Interviewer: The target is the mobilisation protein MobC from Lachnospiraceae: MADKTRRLEIRLTPEEFDQISERMEEAGIRNRSAFIRKMAIDGYVIRMDLSDVREVVRLLRINSNNLNQYAKKANETGSIYISDINELQLQHEEIWEVIRGILKRLSEMN

The starting minibinder is: ESRLREFVRHFAEFLEEPSRFLDEARRTASQENRGAALADILERMLPLNEEMERFLEEFIRLVRRESR

Designer: All structures and binding effects discussed here are computed predictions, not measurements.

Interviewer: Is the binder expected to keep, gain or lose binding with R26->Q in helix 1 and E57->F in helix 2?

Designer: The starting design has no reliable pose, so neither old residue has assignable contacts. The variant is likely to lose binding. It cannot be placed reliably either, which leaves the loss unexplained.

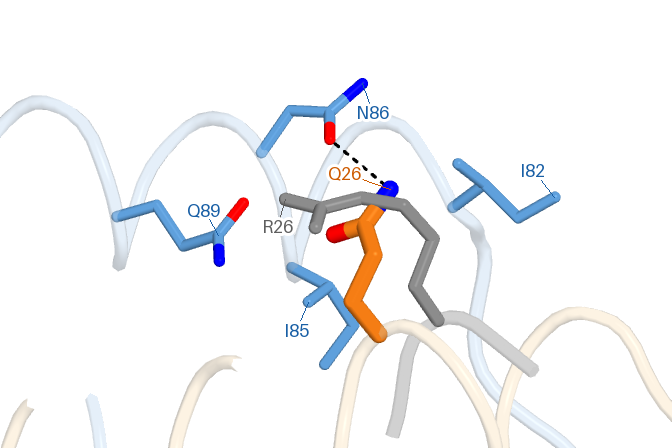
R26->Q is shown with target I82, I85, N86 and Q89, with the old side chain gray, the new one orange and target residues blue. These views use one predicted model apiece and draw its polar contacts as dashes; only those that persist from model to model count as bonds in the text.

Interviewer: Does N49->A, in helix 2 of that unplaced baseline, disrupt association?

Designer: Yes, predicted association is disrupted. The pose remains uncertain, so contacts offer no reason.

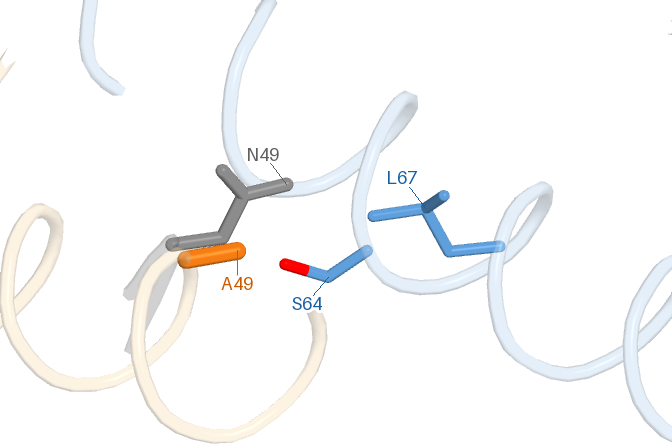
N49->A is shown with target S64 and L67, the old binder overlaid on the new pose.

Interviewer: What is the net effect of A29->Y in helix 1, where alanine's contacts are likewise unknown?

Designer: Essentially none is predicted, so the baseline stays. The tyrosine does settle against target Y81, I82 and I85 and hydrogen bonds to the I82 backbone, but that appears insufficient here.

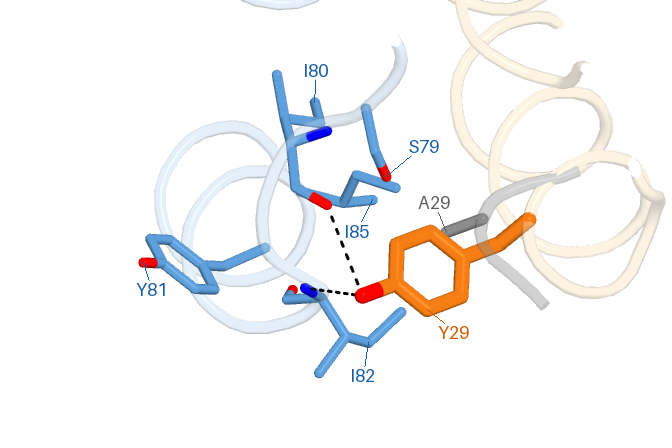
A29->Y is shown with target Y81, I82 and I85.

Interviewer: Should the binder keep, gain or lose binding with R5->E in helix 1 plus G35->E and N49->D in helix 2?

Designer: The old residues have no dependable contacts, and the variant is likely to lose binding. Each substitution makes the binder more negative, but without a trustworthy pose I cannot assign a cause.

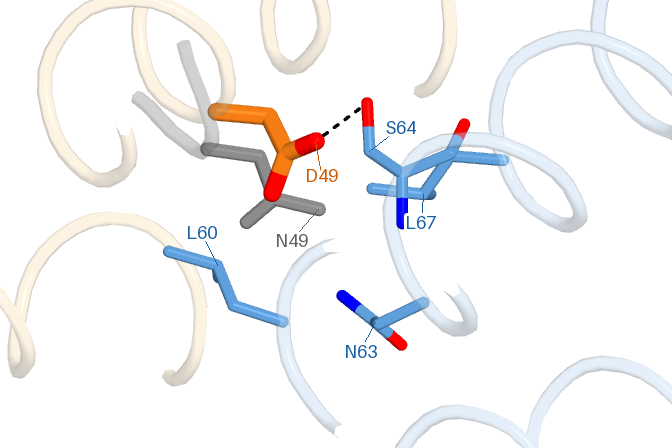
N49->D is shown with target L60, N63, S64 and L67, the old binder overlaid on the new pose.

Interviewer: Binder L42, in helix 2, also lacks defined partners. Does L42->F disrupt association?

Designer: No, predicted association is about the same, and the pose is still unresolved. The starting design remains the baseline.

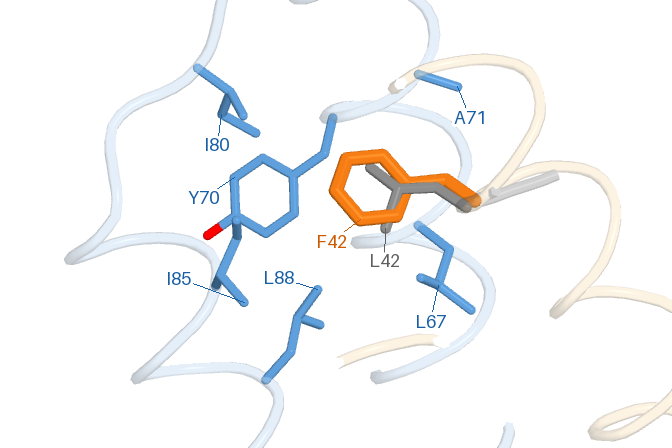
L42->F is shown with target L67, Y70, A71, I80, I85 and L88.

Interviewer: What is the net effect of combining L42->F with F11->M and P18->N, in helix 1 of the same unplaced design?

Designer: A predicted net gain, making this the baseline. Binder F42 nestles among target L67, Y70, A71, I80 and L88, while binder M11 meets target I99 and binder N18 grazes target H92. Removing proline may steady helix 1 and help the phenyl ring reach its hydrophobic pocket. L42->F alone makes little difference, though, and no single substitution can take the credit.

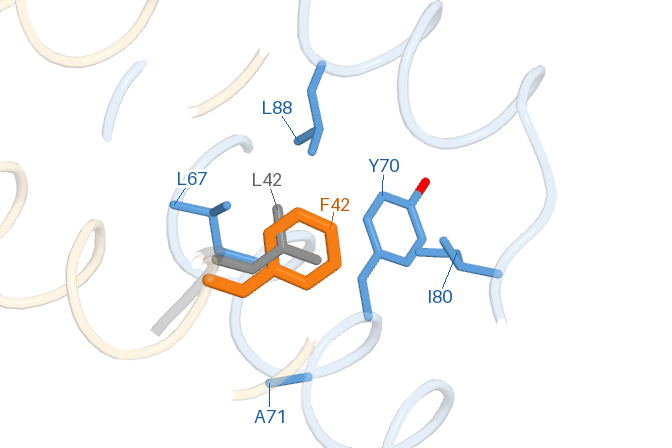
L42->F is shown with target L67, Y70, A71, I80 and L88.

Interviewer: With those contacts in place, and binder E57 forming a salt bridge to target R61, are N18->L, F42->Y and E57->D together expected to keep, gain or lose binding?

Designer: Likely to lose it by a large margin, and the pose becomes unreliable. Tyrosine's hydroxyl may suit the greasy pocket poorly, and the shorter aspartate may miss target R61, but neither effect is separated from that of N18->L.

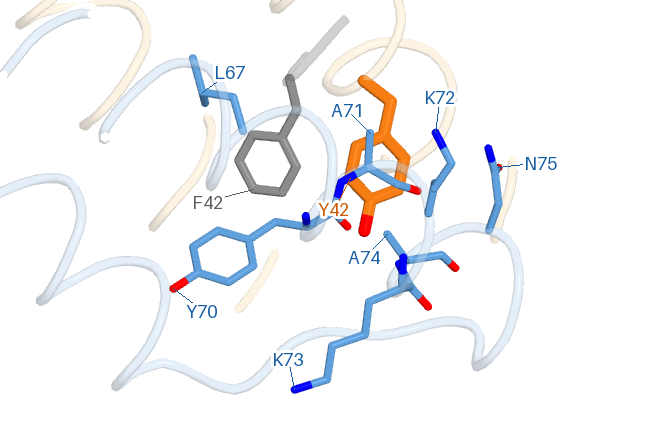
F42->Y is overlaid on the earlier pose beside target L67, Y70, A71 and A74.

Interviewer: Binder A12, in helix 1, rests against target W96. Does A12->S disrupt association?

Designer: No, modelled association is essentially unaffected, and the baseline stands. Serine makes no lasting contact, while binder F7 picks up target L106. The alanine's contact seems dispensable.

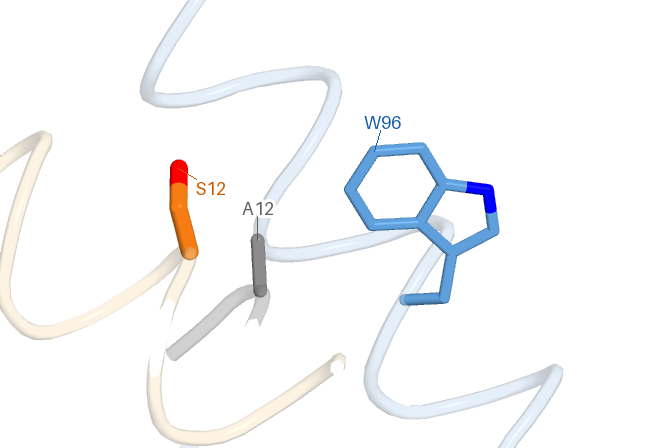
A12->S is shown with target W96.

Interviewer: What is the net effect of A12->R, L15->T and M52->F?

Designer: Binder A12 touches target W96. Nearby, binder L15 lies against target H92, I95, W96 and I99, with a backbone hydrogen bond to H92. In helix 2, binder M52 meets target L60. No net effect is predicted, so nothing carries forward.

The arginine reaches target L103, the threonine keeps only target W96, and the phenylalanine spans target L60 and I99. Binder F7, M11 and V63 gain contacts, while binder L4 leaves target Y44. These changes may cancel.

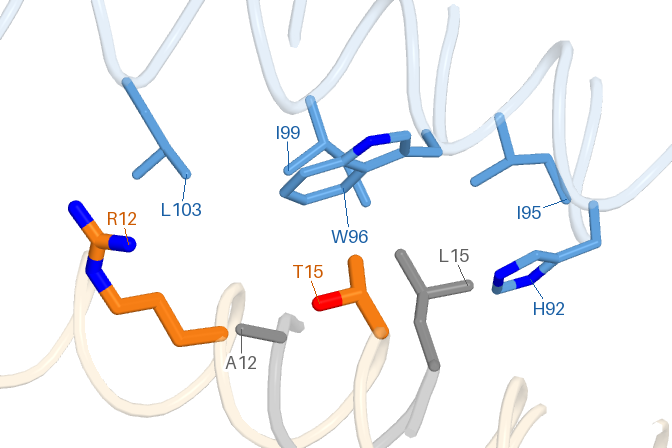
L15->T and A12->R are shown with target H92, I95, W96, I99 and L103.

Interviewer: Take that same leucine, beside target H92, I95, W96 and I99. Should L15->H keep, gain or lose binding?

Designer: Likely to gain, and it joins the baseline. Histidine hydrogen bonds to target H92 and lies against W96. Binder F7 gains target L103 and L106, and binder M11 replaces V8 against L103. A ring that can both pack and hydrogen bond may suit this partly polar spot, though the shifts along helix 1 could also contribute.

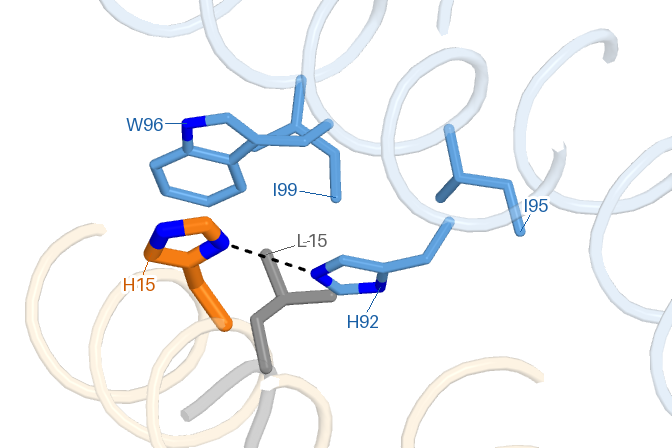
L15->H is shown with target H92, I95, W96 and I99.

Interviewer: Binder A29 only brushes target I82 and I85, while binder R34, in helix 2, touches and hydrogen bonds to target S79. Do A29->Y and R34->P disrupt association?

Designer: No, predicted association is promoted, and both are kept. Tyrosine covers target Y81, I82 and I85, while proline stays against target S79 without the hydrogen bond. The larger ring probably buries more hydrophobic surface, and proline is often tolerated near a helix's start. A29->Y alone is neutral in the starting design, so the gain may depend on the proline or the intervening substitutions.

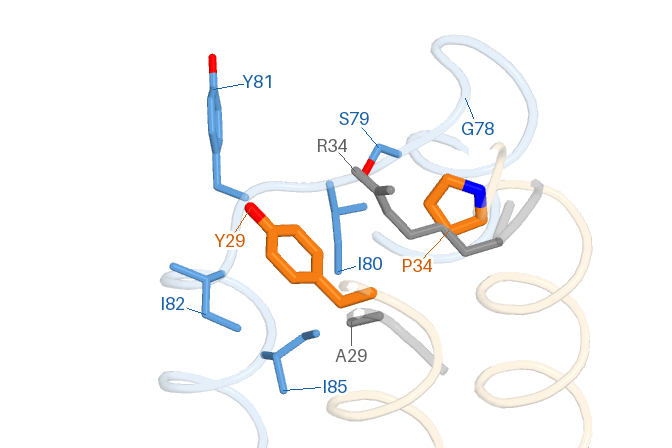
A29->Y and R34->P are shown with target S79, Y81, I82 and I85.

Interviewer: What is the net effect of F7->L, R64->E and R68->Q?

Designer: Binder F7, in helix 1, sits against target M48, I102, L103 and L106. Binder R64, in helix 2, lies near the similarly positive target R54, and the binder's terminal R68 has no stable partner. No net effect is expected, and the baseline stays.

Glutamate forms a salt bridge with target R54, but leucine only skims target L106, as glutamine does target R23. Binder V8, M11 and I60 gain contacts. Better charge pairing may offset lost aromatic packing.

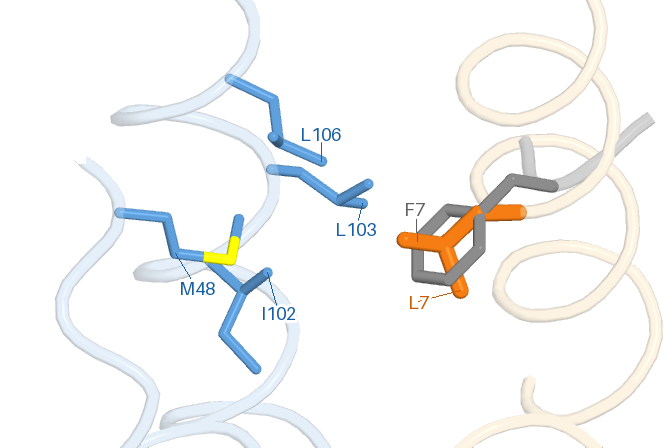
F7->L is shown with target M48, I102, L103 and L106.

Interviewer: Binder V8, in helix 1, grazes target L103, while binder L48, in helix 2, and R68 make no steady contact. Should V8->A, L48->G and R68->Q together keep, gain or lose binding?

Designer: Likely to lose it. Alanine sits against target L103, and binder H15 and I60 gain packing with target H92 and R54 respectively, so contacts do not explain the loss. Replacing leucine with flexible glycine may weaken helix 2, but that substitution is not isolated.

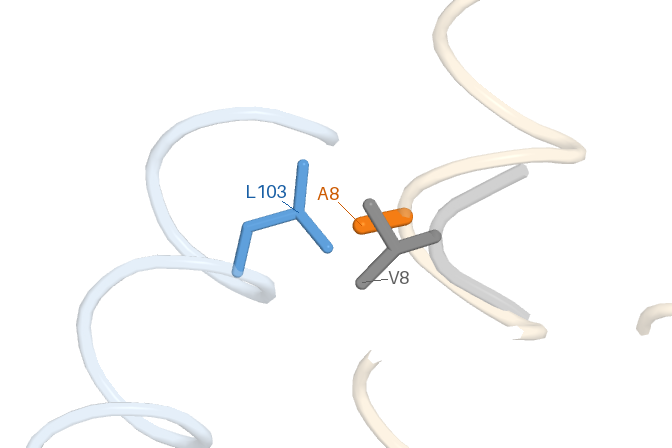
V8->A is shown with target L103.

Interviewer: Binder P47, in helix 2, has no persistent target contact. Does P47->G disrupt association?

Designer: No, association is predicted to improve, and the baseline takes it on. Glycine has no steady partner either, though binder I60 gains target R54. Proline lacks the backbone amide hydrogen that a helix uses, so removing it mid-helix may relieve a distortion, even with glycine as the replacement.

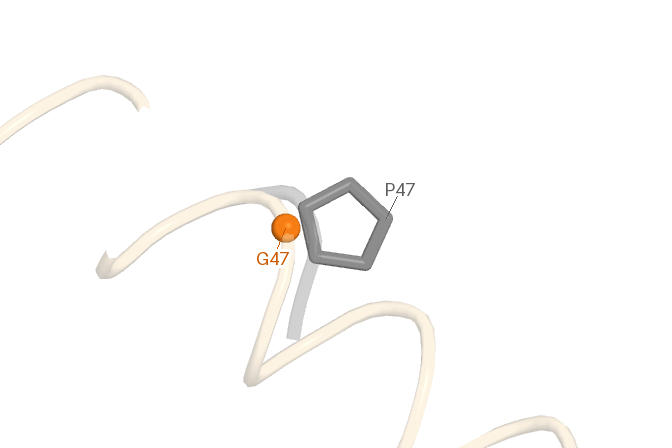
P47->G is shown with no target residue close enough to draw.

Interviewer: What is the net effect of S19->N in helix 1, where serine just reaches target H92?

Designer: No appreciable effect is predicted, so serine stays. Asparagine touches target H92 just as lightly, which may explain the indifference, although binder R26 gains a hydrogen bond to target Q89.

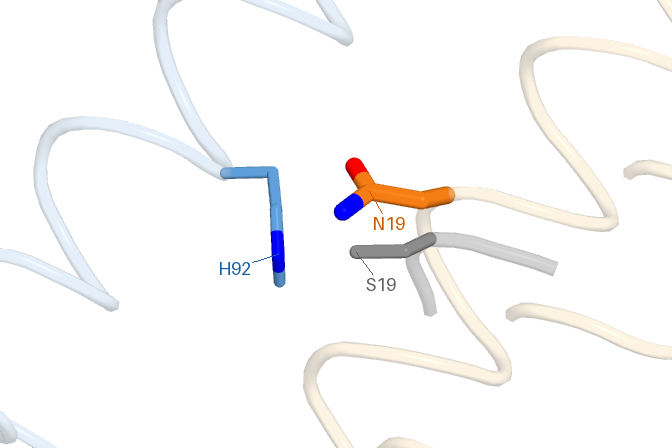
S19->N is shown with target H92.

Interviewer: Binder S67, at the end of helix 2, leans on target I29. Should S67->N keep, gain or lose binding?

Designer: Likely to keep it, leaving the baseline unchanged. Asparagine preserves that contact, and binder L22 picks up target H92. Either small polar side chain seems adequate here.

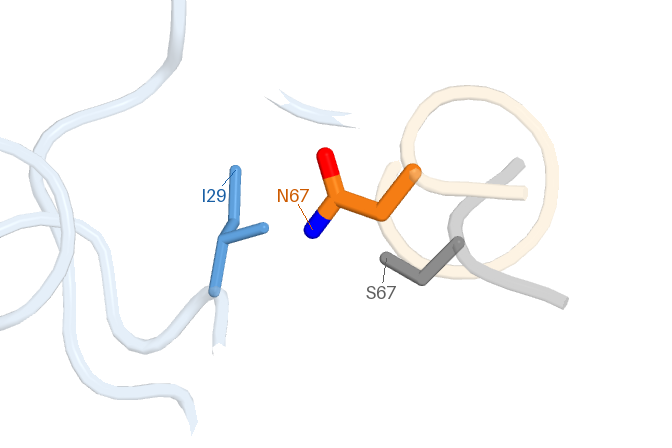
S67->N is shown with target I29.

Interviewer: Binder N49 now lies against target L60 and hydrogen bonds to target N63 and S64. Does N49->A disrupt association in this baseline?

Designer: No, predicted association is about the same, and asparagine stays. Alanine only brushes those partners. Binder N18 and S19 gain hydrogen bonds to target H92, which binder L22 also meets, while binder F14 and A39 lose target I99 and A71 respectively. This rearrangement may compensate. The same substitution is unfavorable in the starting design, so its effect seems to depend on context.

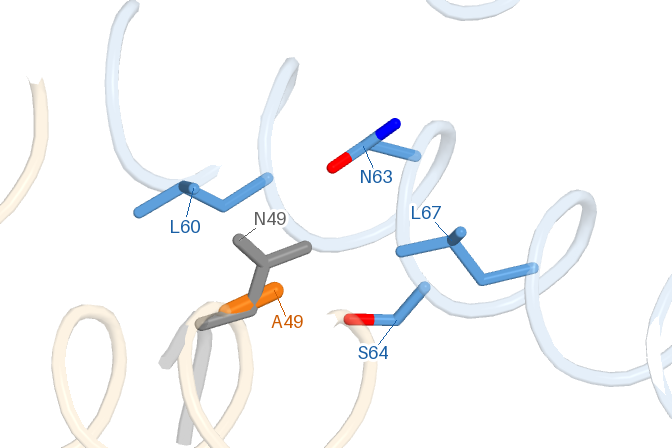
N49->A is shown with target L60, N63, S64 and L67.

Interviewer: Which design is best overall?

Designer: The one carrying F11->M, L15->H, P18->N, A29->Y, R34->P, L42->F and P47->G. Its predicted binding is far better than the starting design's, and its interface is confidently modelled: ESRLREFVRHMAEFHEENSRFLDEARRTYSQENPGAALADIFERMLGLNEEMERFLEEFIRLVRRESR

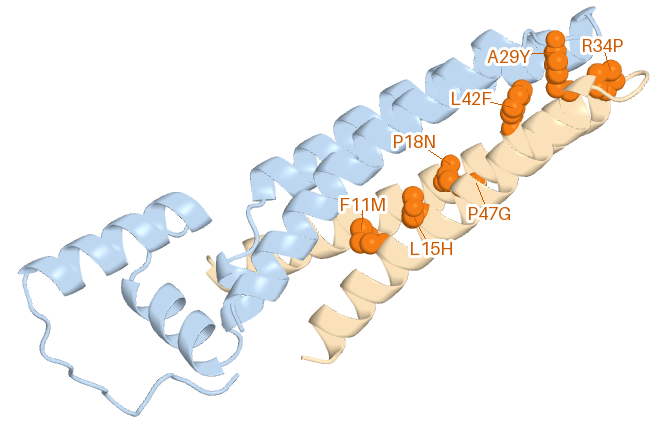
The final complex is shown with the target pale blue, the binder pale orange and side chains that differ from the start as orange spheres.

Interviewer: What does this target want from a binder?

Designer: The predictions favor two helices presenting a long hydrophobic face, with aromatic rings at binder F7 against target M48, I102, L103 and L106, binder Y29 against target I80, Y81, I82 and I85, and binder F42 in the pocket around target L67 and Y70. Binder M11, F14, L22, L46, M52, L56 and V63 extend that face, though their individual contributions are not isolated.

They also favor polar partners where the target offers them, most clearly histidine at binder position 15, beside target H92 and W96. The model includes salt bridges from binder E53 and E57 to target R61, binder R3 to target D42, and binder E66 to target K38. Binder positions 12, 19 and 67 appear tolerant.

The predictions argue against mid-helix proline, most directly at position 47, while accommodating it at 34. Tyrosine at 42 and glycine at 48 deserve caution, although each appears only alongside other substitutions. Extra contacts alone do not guarantee better predicted binding, and a residue without any can still matter.